User: The target is a DUF4398 domain-containing protein.

Target sequence: MKLSINKAINDGRVKSIRLIATIGCGLLLTVGCASNQRVSTESLLAAEQAIDNAERARVSQYAAAELMQAREILGLAKVALTKKDLINANRLAQQSQVTAQLAFAHAELIKAEQINTEIKQSIEQLKQEMQRNRDANL

Starting minibinder: SRLRRQIRKIRRILRKIKRELRKARRALRRLMRRLRRLRPRRGGTSRTTATVRALIDRVNSFESESQSFDDELDSLEEAIAAAAAA

Co-folded model of the target and the binder:
Amino acid sequence: MKLSINKAINDGRVKSIRLIATIGCGLLLTVGCASNQRVSTESLLAAEQAIDNAERARVSQYAAAELMQAREILGLAKVALTKKDLINANRLAQQSQVTAQLAFAHAELIKAEQINTEIKQSIEQLKQEMQRNRDANL
Amino acid sequence: SRLRRQIRKIRRILRKIKRELRKARRALRRLMRRLRRLRPRRGGTSRTTATVRALIDRVNSFESESQSFDDELDSLEEAIAAAAAA
């Protein structure tokens, strides 16, 4: 009876589809864990790059304490990664990156302040020269 | 003339400071976006957030002062042009 054979085959396929769906859900969970590992590794790299950029820009001349703090936090992130604490590794790496970027922005602002003082002095000198020229013509 | 050369020198330096302020503003804006993602909608402020706000306020102060320098240089150039026309 072909109908009885087809029914048995279909019952076997339904059980096989359920097993495949279960394995598929398990694979989705493992993909999620791999995404957390990738995010943590990317965050560590970004923090290292932010610290390297700050060192190359000689931020330590202007914001040494903030740069030192960023390096310390990066060390804690690496320890967390060694312990496979991926949530804390990612969080600490992002905090290290933020701290290094803050040090960079602070140093750029200090440089601008120094240049601003030079501009202020130059404009005042120019005003005095123009006033002397007017007074001499009187 | 000597006065016009001095104004050109000051404007060159002023362009340099404007570039540094734009760099700092971009860095600070990036920082604020990251801080909001890390600490969404909580009422408390961290020391890092307070520091970023203080630096943003300082950038705003420098931008205002930089514009004041541009206005002063424009006024001085007008005075030089008026003197040459007389």

Expert: All structures and outcomes here are computed by a model, and none has been tested experimentally.

User: The first round is R2E/F69N. What changes?

Expert: Binder Arg2, on helix 1, forms a salt bridge with target Glu129, while Phe69, on helix 2, lies against the target's Asn116, Ile119, Lys120 and Ile123. The variant ranks about level with the start, which stays. The bridge disappears, but Asn69 touches Ile123 and hydrogen-bonds to Asn116, perhaps offsetting the missing ring.

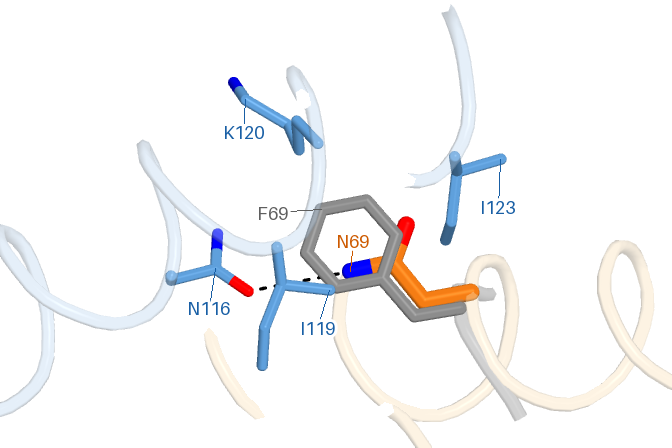
F69N is shown with the old side chain gray, the new one orange, and target Asn116, Ile119, Lys120 and Ile123 blue. Each close-up shows one of several predicted models, with close polar atoms joined by dashes; the text goes by what most predictions agree on, which may be fewer bonds.

User: What about E20D/E72N?

Expert: Glu20, on helix 1, sits near the target's like-charged Glu108, and Glu72, on helix 2, pairs with target Lys127. This design ranks far lower, with no reliable binding arrangement. Removing the charge facing Lys127 may contribute, but neither substitution is isolated.

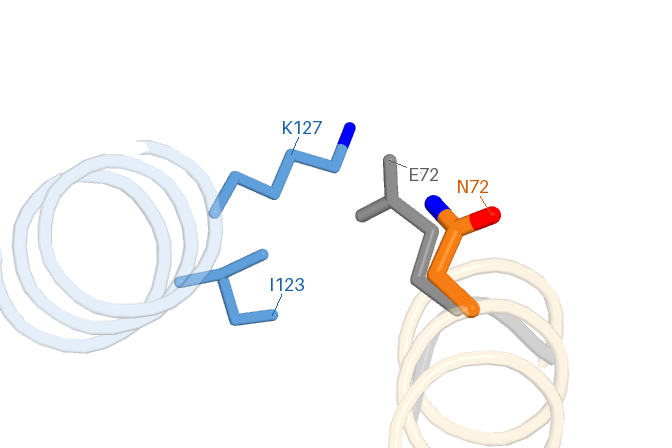
E72N is overlaid on the earlier pose beside target Ile123 and Lys127.

User: And L21R/L76Y?

Expert: Leu21, on helix 1, grazes target Leu109 and Ala112; Leu76, on helix 2, rests against target Leu126, Lys127 and Met130. Predicted binding is essentially unchanged. Tyr76 keeps those neighbors, suggesting room for a ring, while Arg21 finds no lasting partner. Binder Glu72 loses its salt bridge.

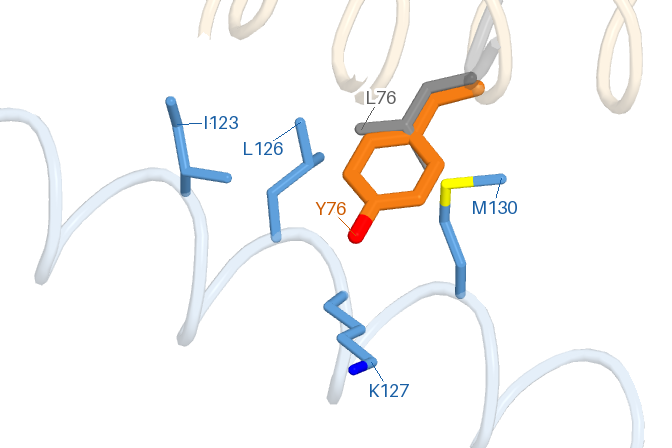
L76Y appears near target Leu126, Lys127 and Met130, with the old binder overlaid on the new pose.

User: How does L28V/F69L fare?

Expert: Leu28, on helix 1, contacts target Ala105, and Phe69 covers the patch around target Ile119. The pair is computed to be unfavorable. Both smaller replacements only brush their partners, so looser packing is a plausible cause.

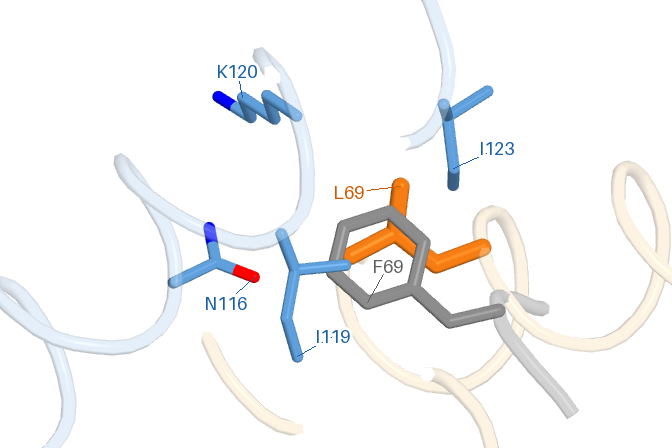
F69L faces target Asn116, Ile119, Lys120 and Ile123.

User: What happens with E65M/L76R?

Expert: On helix 2, Glu65 hydrogen-bonds to target Asn116, and Leu76 meets target Leu126, Lys127 and Met130. By the model, this variant is much less likely to bind, and its placement is uncertain. Losing a polar partner for Asn116 could hurt, as could putting a positive charge beside Lys127.

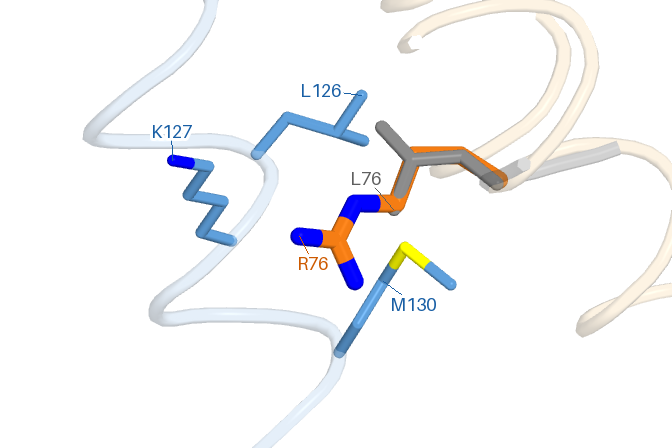
L76R is drawn with target Leu126, Lys127 and Met130.

User: What does F62Q/F69I do?

Expert: Phe62, on helix 2, leans on target Leu109 and Glu113, while Phe69 spans the target from Asn116 to Ile123. The ranking hardly moves. Gln62 retains the Glu113 contact, and Ile69 touches target Ile119 and Lys120. Binder Gln62 and Ser66 now hydrogen-bond to Asn116 in place of Glu65, possibly compensating for reduced packing.

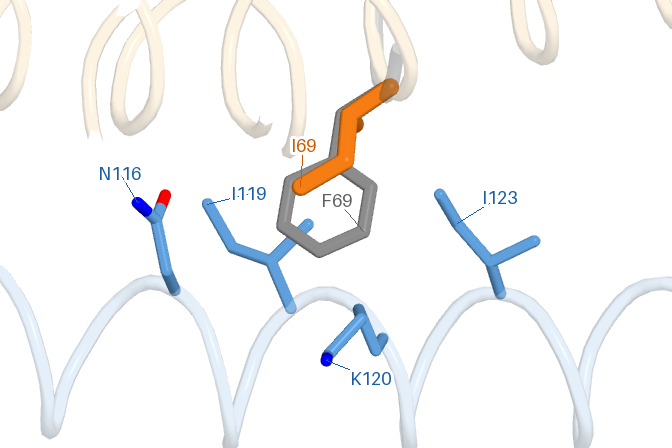
F69I sits opposite target Asn116, Ile119, Lys120 and Ile123.

User: And I13V/L31F, both on helix 1?

Expert: Ile13 touches target Ile119, and Leu31 fits against target Val98, Gln101 and Leu102. These substitutions are predicted to weaken binding greatly, leaving no dependable pose. The ring may crowd its site, though shortening Ile13 could also matter.

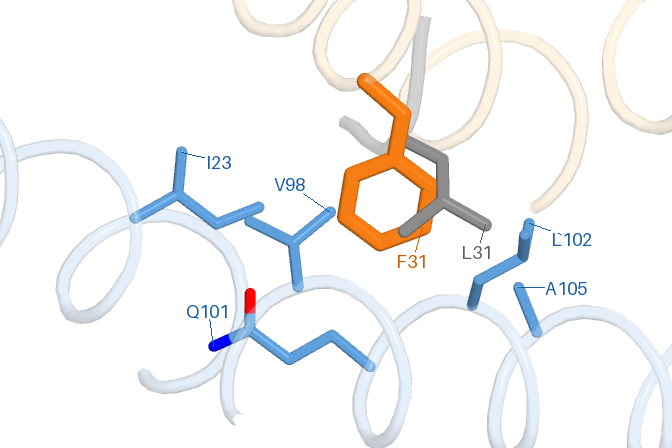
L31F is shown with target Val98, Gln101, Leu102 and Ala105.

User: How about K23L/L55I?

Expert: Lys23, on helix 1, has no consistent target contact; Leu55, on helix 2, meets target His106 and Leu109. The design ranks lower. Leu23 remains unengaged, Ile55 trades Leu109 for target Leu102, and binder Leu31 loses target Gln101. Branching nearer the backbone at position 55 may disturb the fit.

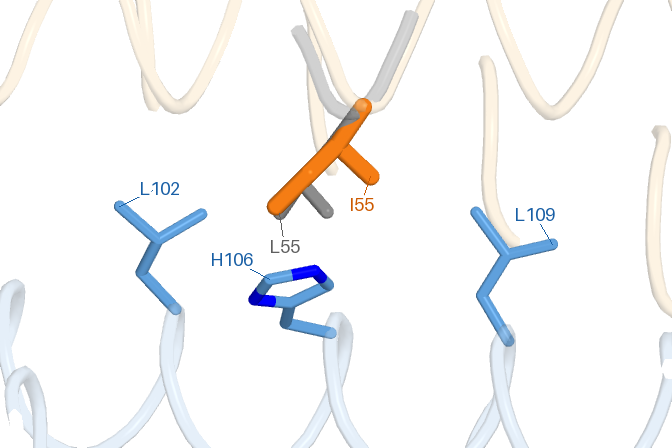
L55I appears beside target Leu102, His106 and Leu109, with the old binder overlaid on the new pose.

User: What comes of L38T/E65I?

Expert: Leu38, late in helix 1, contacts target Gln94, and Glu65 bonds to target Asn116. The change is computed to be strongly unfavorable, and the model cannot place the binder reliably. Isoleucine cannot make that hydrogen bond, and both replacements suit helices less well, so either effect might contribute.

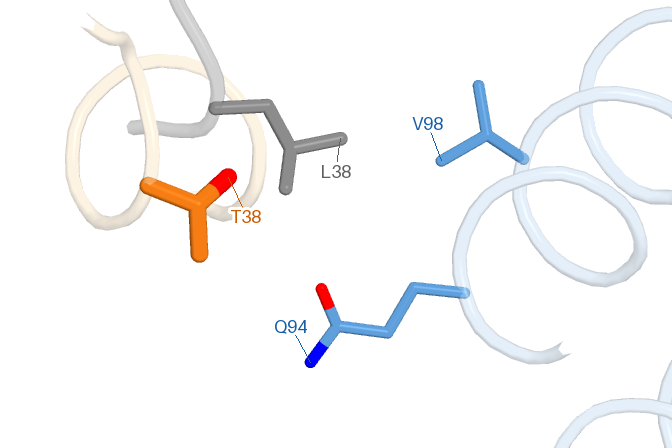
L38T is drawn with target Gln94 and Val98.

User: And E72A/L76I?

Expert: Glu72 pairs with target Lys127, which Leu76 also touches along with target Leu126 and Met130. This variant is less likely to bind, by the model. Ile76 keeps those contacts, Ala72 merely grazes target Ile123, and binder Phe62 loses target Leu109. Poorer packing may matter, since the salt bridge also vanishes with L21R/L76Y at no evident cost.

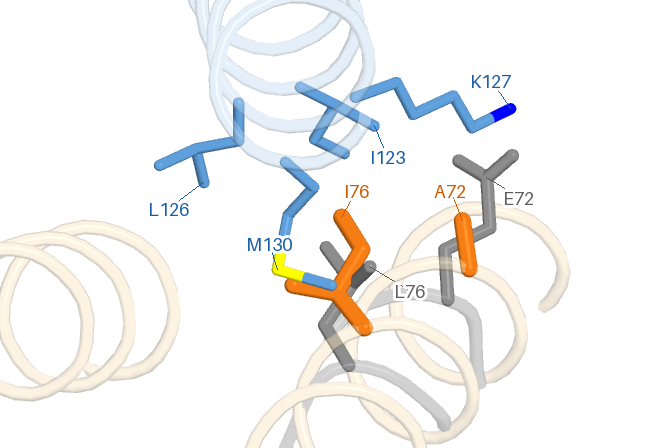
E72A and L76I face target Ile123, Leu126, Lys127 and Met130.

User: What about R58M/F69A?

Expert: Arg58, on helix 2, lies along target Leu109 and bridges to target Glu113; Phe69 covers the target's Ile119 patch. The pair ranks lower. Met58 keeps only Leu109, and Ala69 scarcely reaches target Ile123. Losing a charge pair and a broad contact together probably explains the decline.

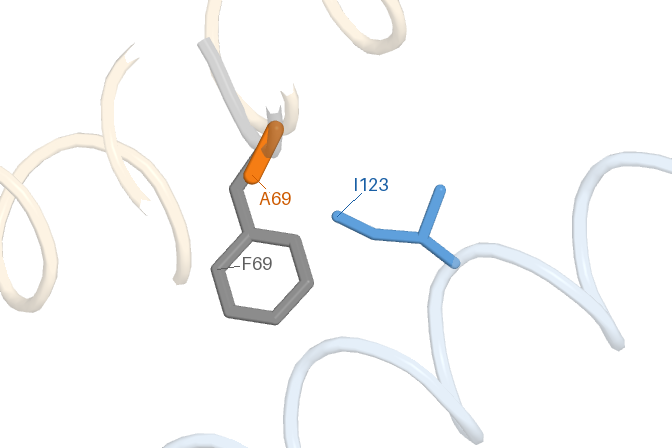
F69A appears near target Ile123, with the old binder overlaid on the new pose.

User: How does L38Q/E65Y do?

Expert: Leu38 touches target Gln94, and Glu65 hydrogen-bonds to target Asn116. Binding is predicted to weaken sharply, with no trustworthy pose. All three Glu65 replacements accompany large drops, which suggests that glutamate suits this polar spot, although each comes with another substitution.

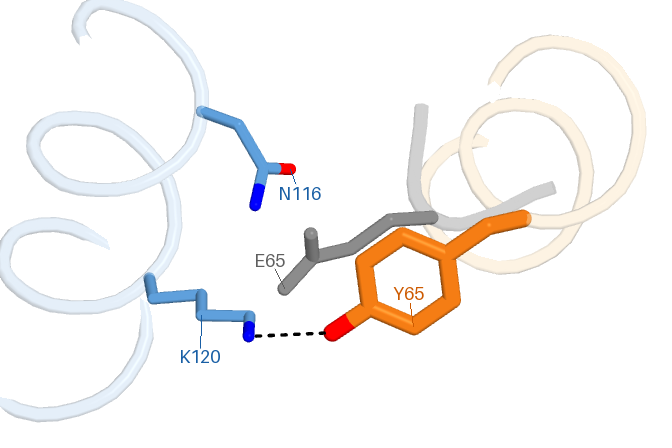
E65Y is shown with target Asn116 and Lys120.

User: And R2E/R58K?

Expert: Arg2 bridges to target Glu129, and Arg58 engages target Glu113 and Leu109. The result is computed to be roughly neutral. Glu2 makes no stable contact and Lys58 only skims Glu113, so neither salt bridge seems essential.

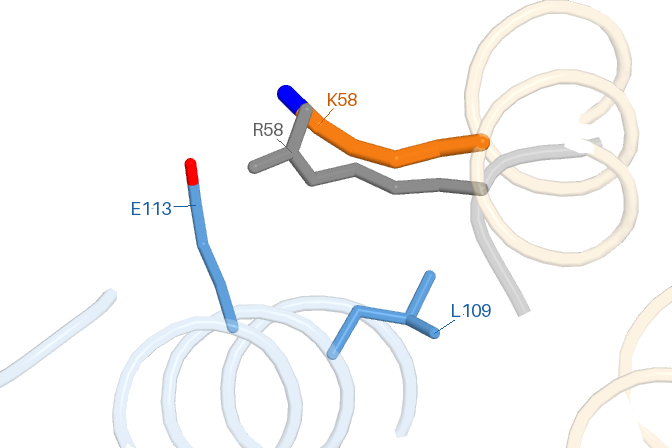
R58K lies opposite target Leu109 and Glu113.

User: What happens with I10V/E72D?

Expert: Ile10, on helix 1, meets target Ser122 and Ile123, while Glu72 pairs with target Lys127. The variant ranks about the same, leaving the start as the best design so far. Val10 makes only light contacts, but Asp72 preserves the bridge and packs against Ile123 and Lys127, perhaps balancing the loss.

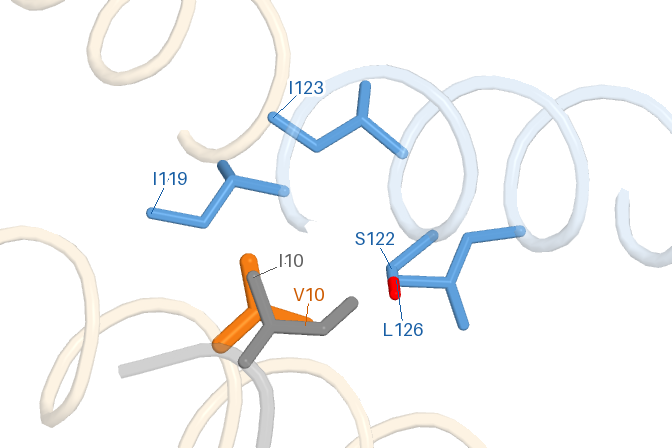
I10V is drawn with target Ile119, Ser122, Ile123 and Leu126.

User: How about R34I/A83E?

Expert: Arg34, on helix 1, hydrogen-bonds to target Gln97 and touches target Val98; Ala83, on helix 2, has no steady partner. This design ranks far higher and becomes the best design so far. Glu83 lies against target Arg134 and forms a salt bridge with it, while Ile34 lightly brushes target Gln97, Val98 and Gln101.

Elsewhere, binder Gln6, Ile13 and Lys23 gain contacts with target Glu129, Glu118 and Phe104, respectively, while binder Leu38 and Leu55 lose target Gln94 and His106. The new charge pair may anchor one end of the interface, but either substitution could drive the gain.

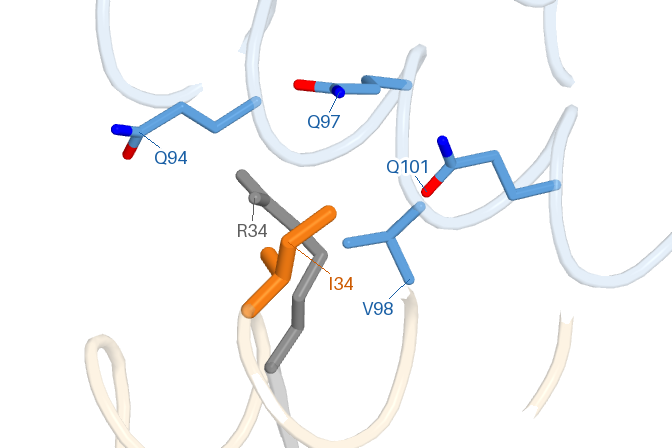
R34I faces target Gln94, Gln97, Val98 and Gln101.

User: With those carried forward, what does R2N/T51S do?

Expert: Arg2 pairs with target Glu129, and Thr51, on helix 2, touches target Leu102. The substitutions are predicted to weaken binding. Ser51 keeps its contact, but Asn2 hardly reaches Glu129. Despite gains elsewhere, binder Lys23 and Glu83 lose packing against target Phe104 and Arg134. Those losses may matter more than the Arg2 bridge, which earlier rounds suggest is dispensable.

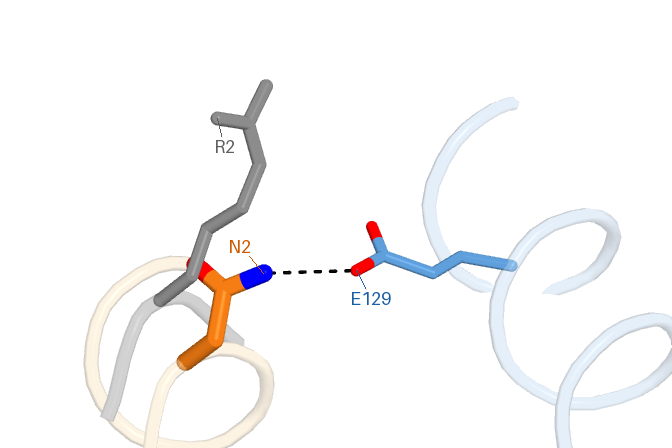
R2N is shown beside target Glu129.

User: And L3Y/E83D?

Expert: Leu3, on helix 1, rests against target Leu126, Glu129 and Met130, and Glu83 engages target Arg134. Predicted binding stays about level, so neither substitution is kept. Tyr3 retains the packing and adds hydrogen bonds to the target's Asn133 and Glu129 backbone. Asp83 keeps the bridge but loses packing, so the effects may cancel.

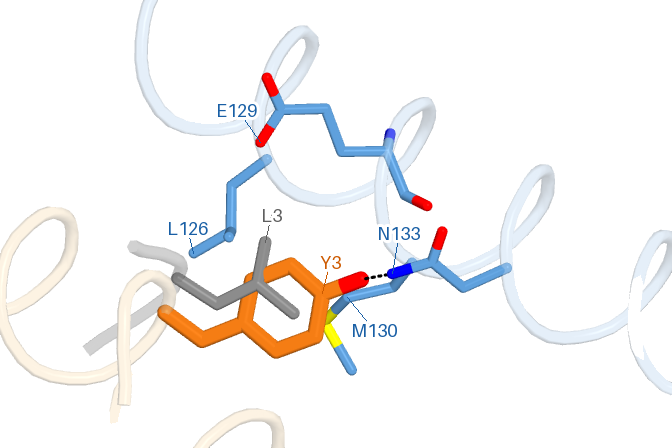
L3Y is drawn with target Leu126, Glu129, Met130 and Asn133.

User: What about A27H/L31A?

Expert: On helix 1, Ala27 touches target Phe104, and Leu31 meets target Val98, Gln101 and Leu102. By the model, this variant is more likely to bind, and both substitutions are kept. His27 lies against Gln101 and Phe104 and hydrogen-bonds to target Glu108, while Ala31 only grazes Val98 and Gln101.

Binder Lys23 loses Phe104, but Ile34 and Leu38 gain target Gln94, and Leu38 also reaches target Arg91. Histidine's polar ring plausibly suits this mixed surface, and alanine may let the helix settle closer, though their contributions cannot be separated.

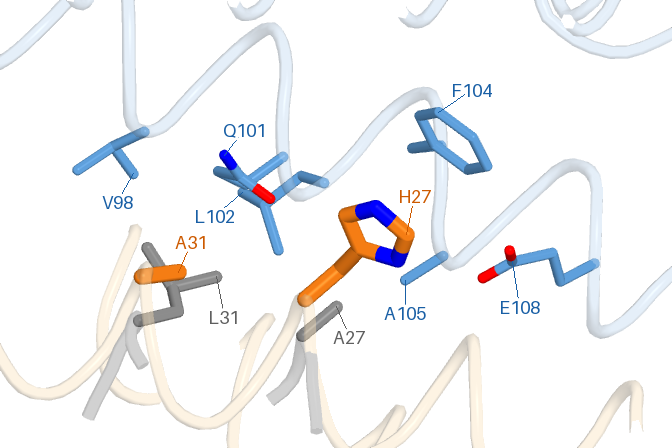
A27H and L31A face target Val98, Gln101, Leu102, Phe104, Ala105 and Glu108.

User: Which design is best overall?

Expert: The one carrying A27H/L31A/R34I/A83E, which ranks far higher than the start and has a confidently predicted interface.

Its sequence: SRLRRQIRKIRRILRKIKRELRKARRHLRRAMRILRRLRPRRGGTSRTTATVRALIDRVNSFESESQSFDDELDSLEEAIAAEAAA

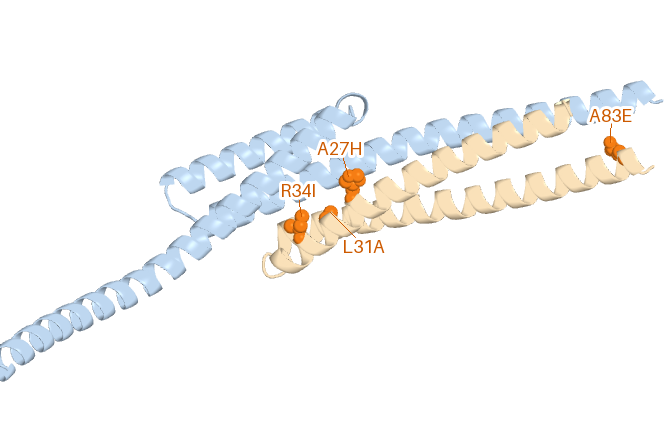
The final complex shows the target pale blue and the binder pale orange, with substituted side chains as orange spheres.

User: What does this target want from a binder?

Expert: The predictions favor two helices presenting a long nonpolar face. Binder Leu3, Ile7, Ile10, Ile13, Ile17, Phe69 and Leu76 cover the target from Ile115 to Met130, while binder Leu55, Val59 and Phe62 surround target Leu109. Polar partners flank that face: binder Glu65 for target Asn116 and Lys120, and acidic residues at binder positions 72 and 83 for target Lys127 and Arg134. Along the target's Gln94 to Glu108 stretch, the model favors binder His27 with a small Ala31, alongside nonpolar Leu28, Ile34 and Leu38.

The predictions argue against replacing binder Glu65, neutralizing position 72, or placing a bulky ring at 31 or arginine at 76. Positions 2 and 69 tolerate some change. Because every round pairs two substitutions, these preferences for individual positions remain inferences.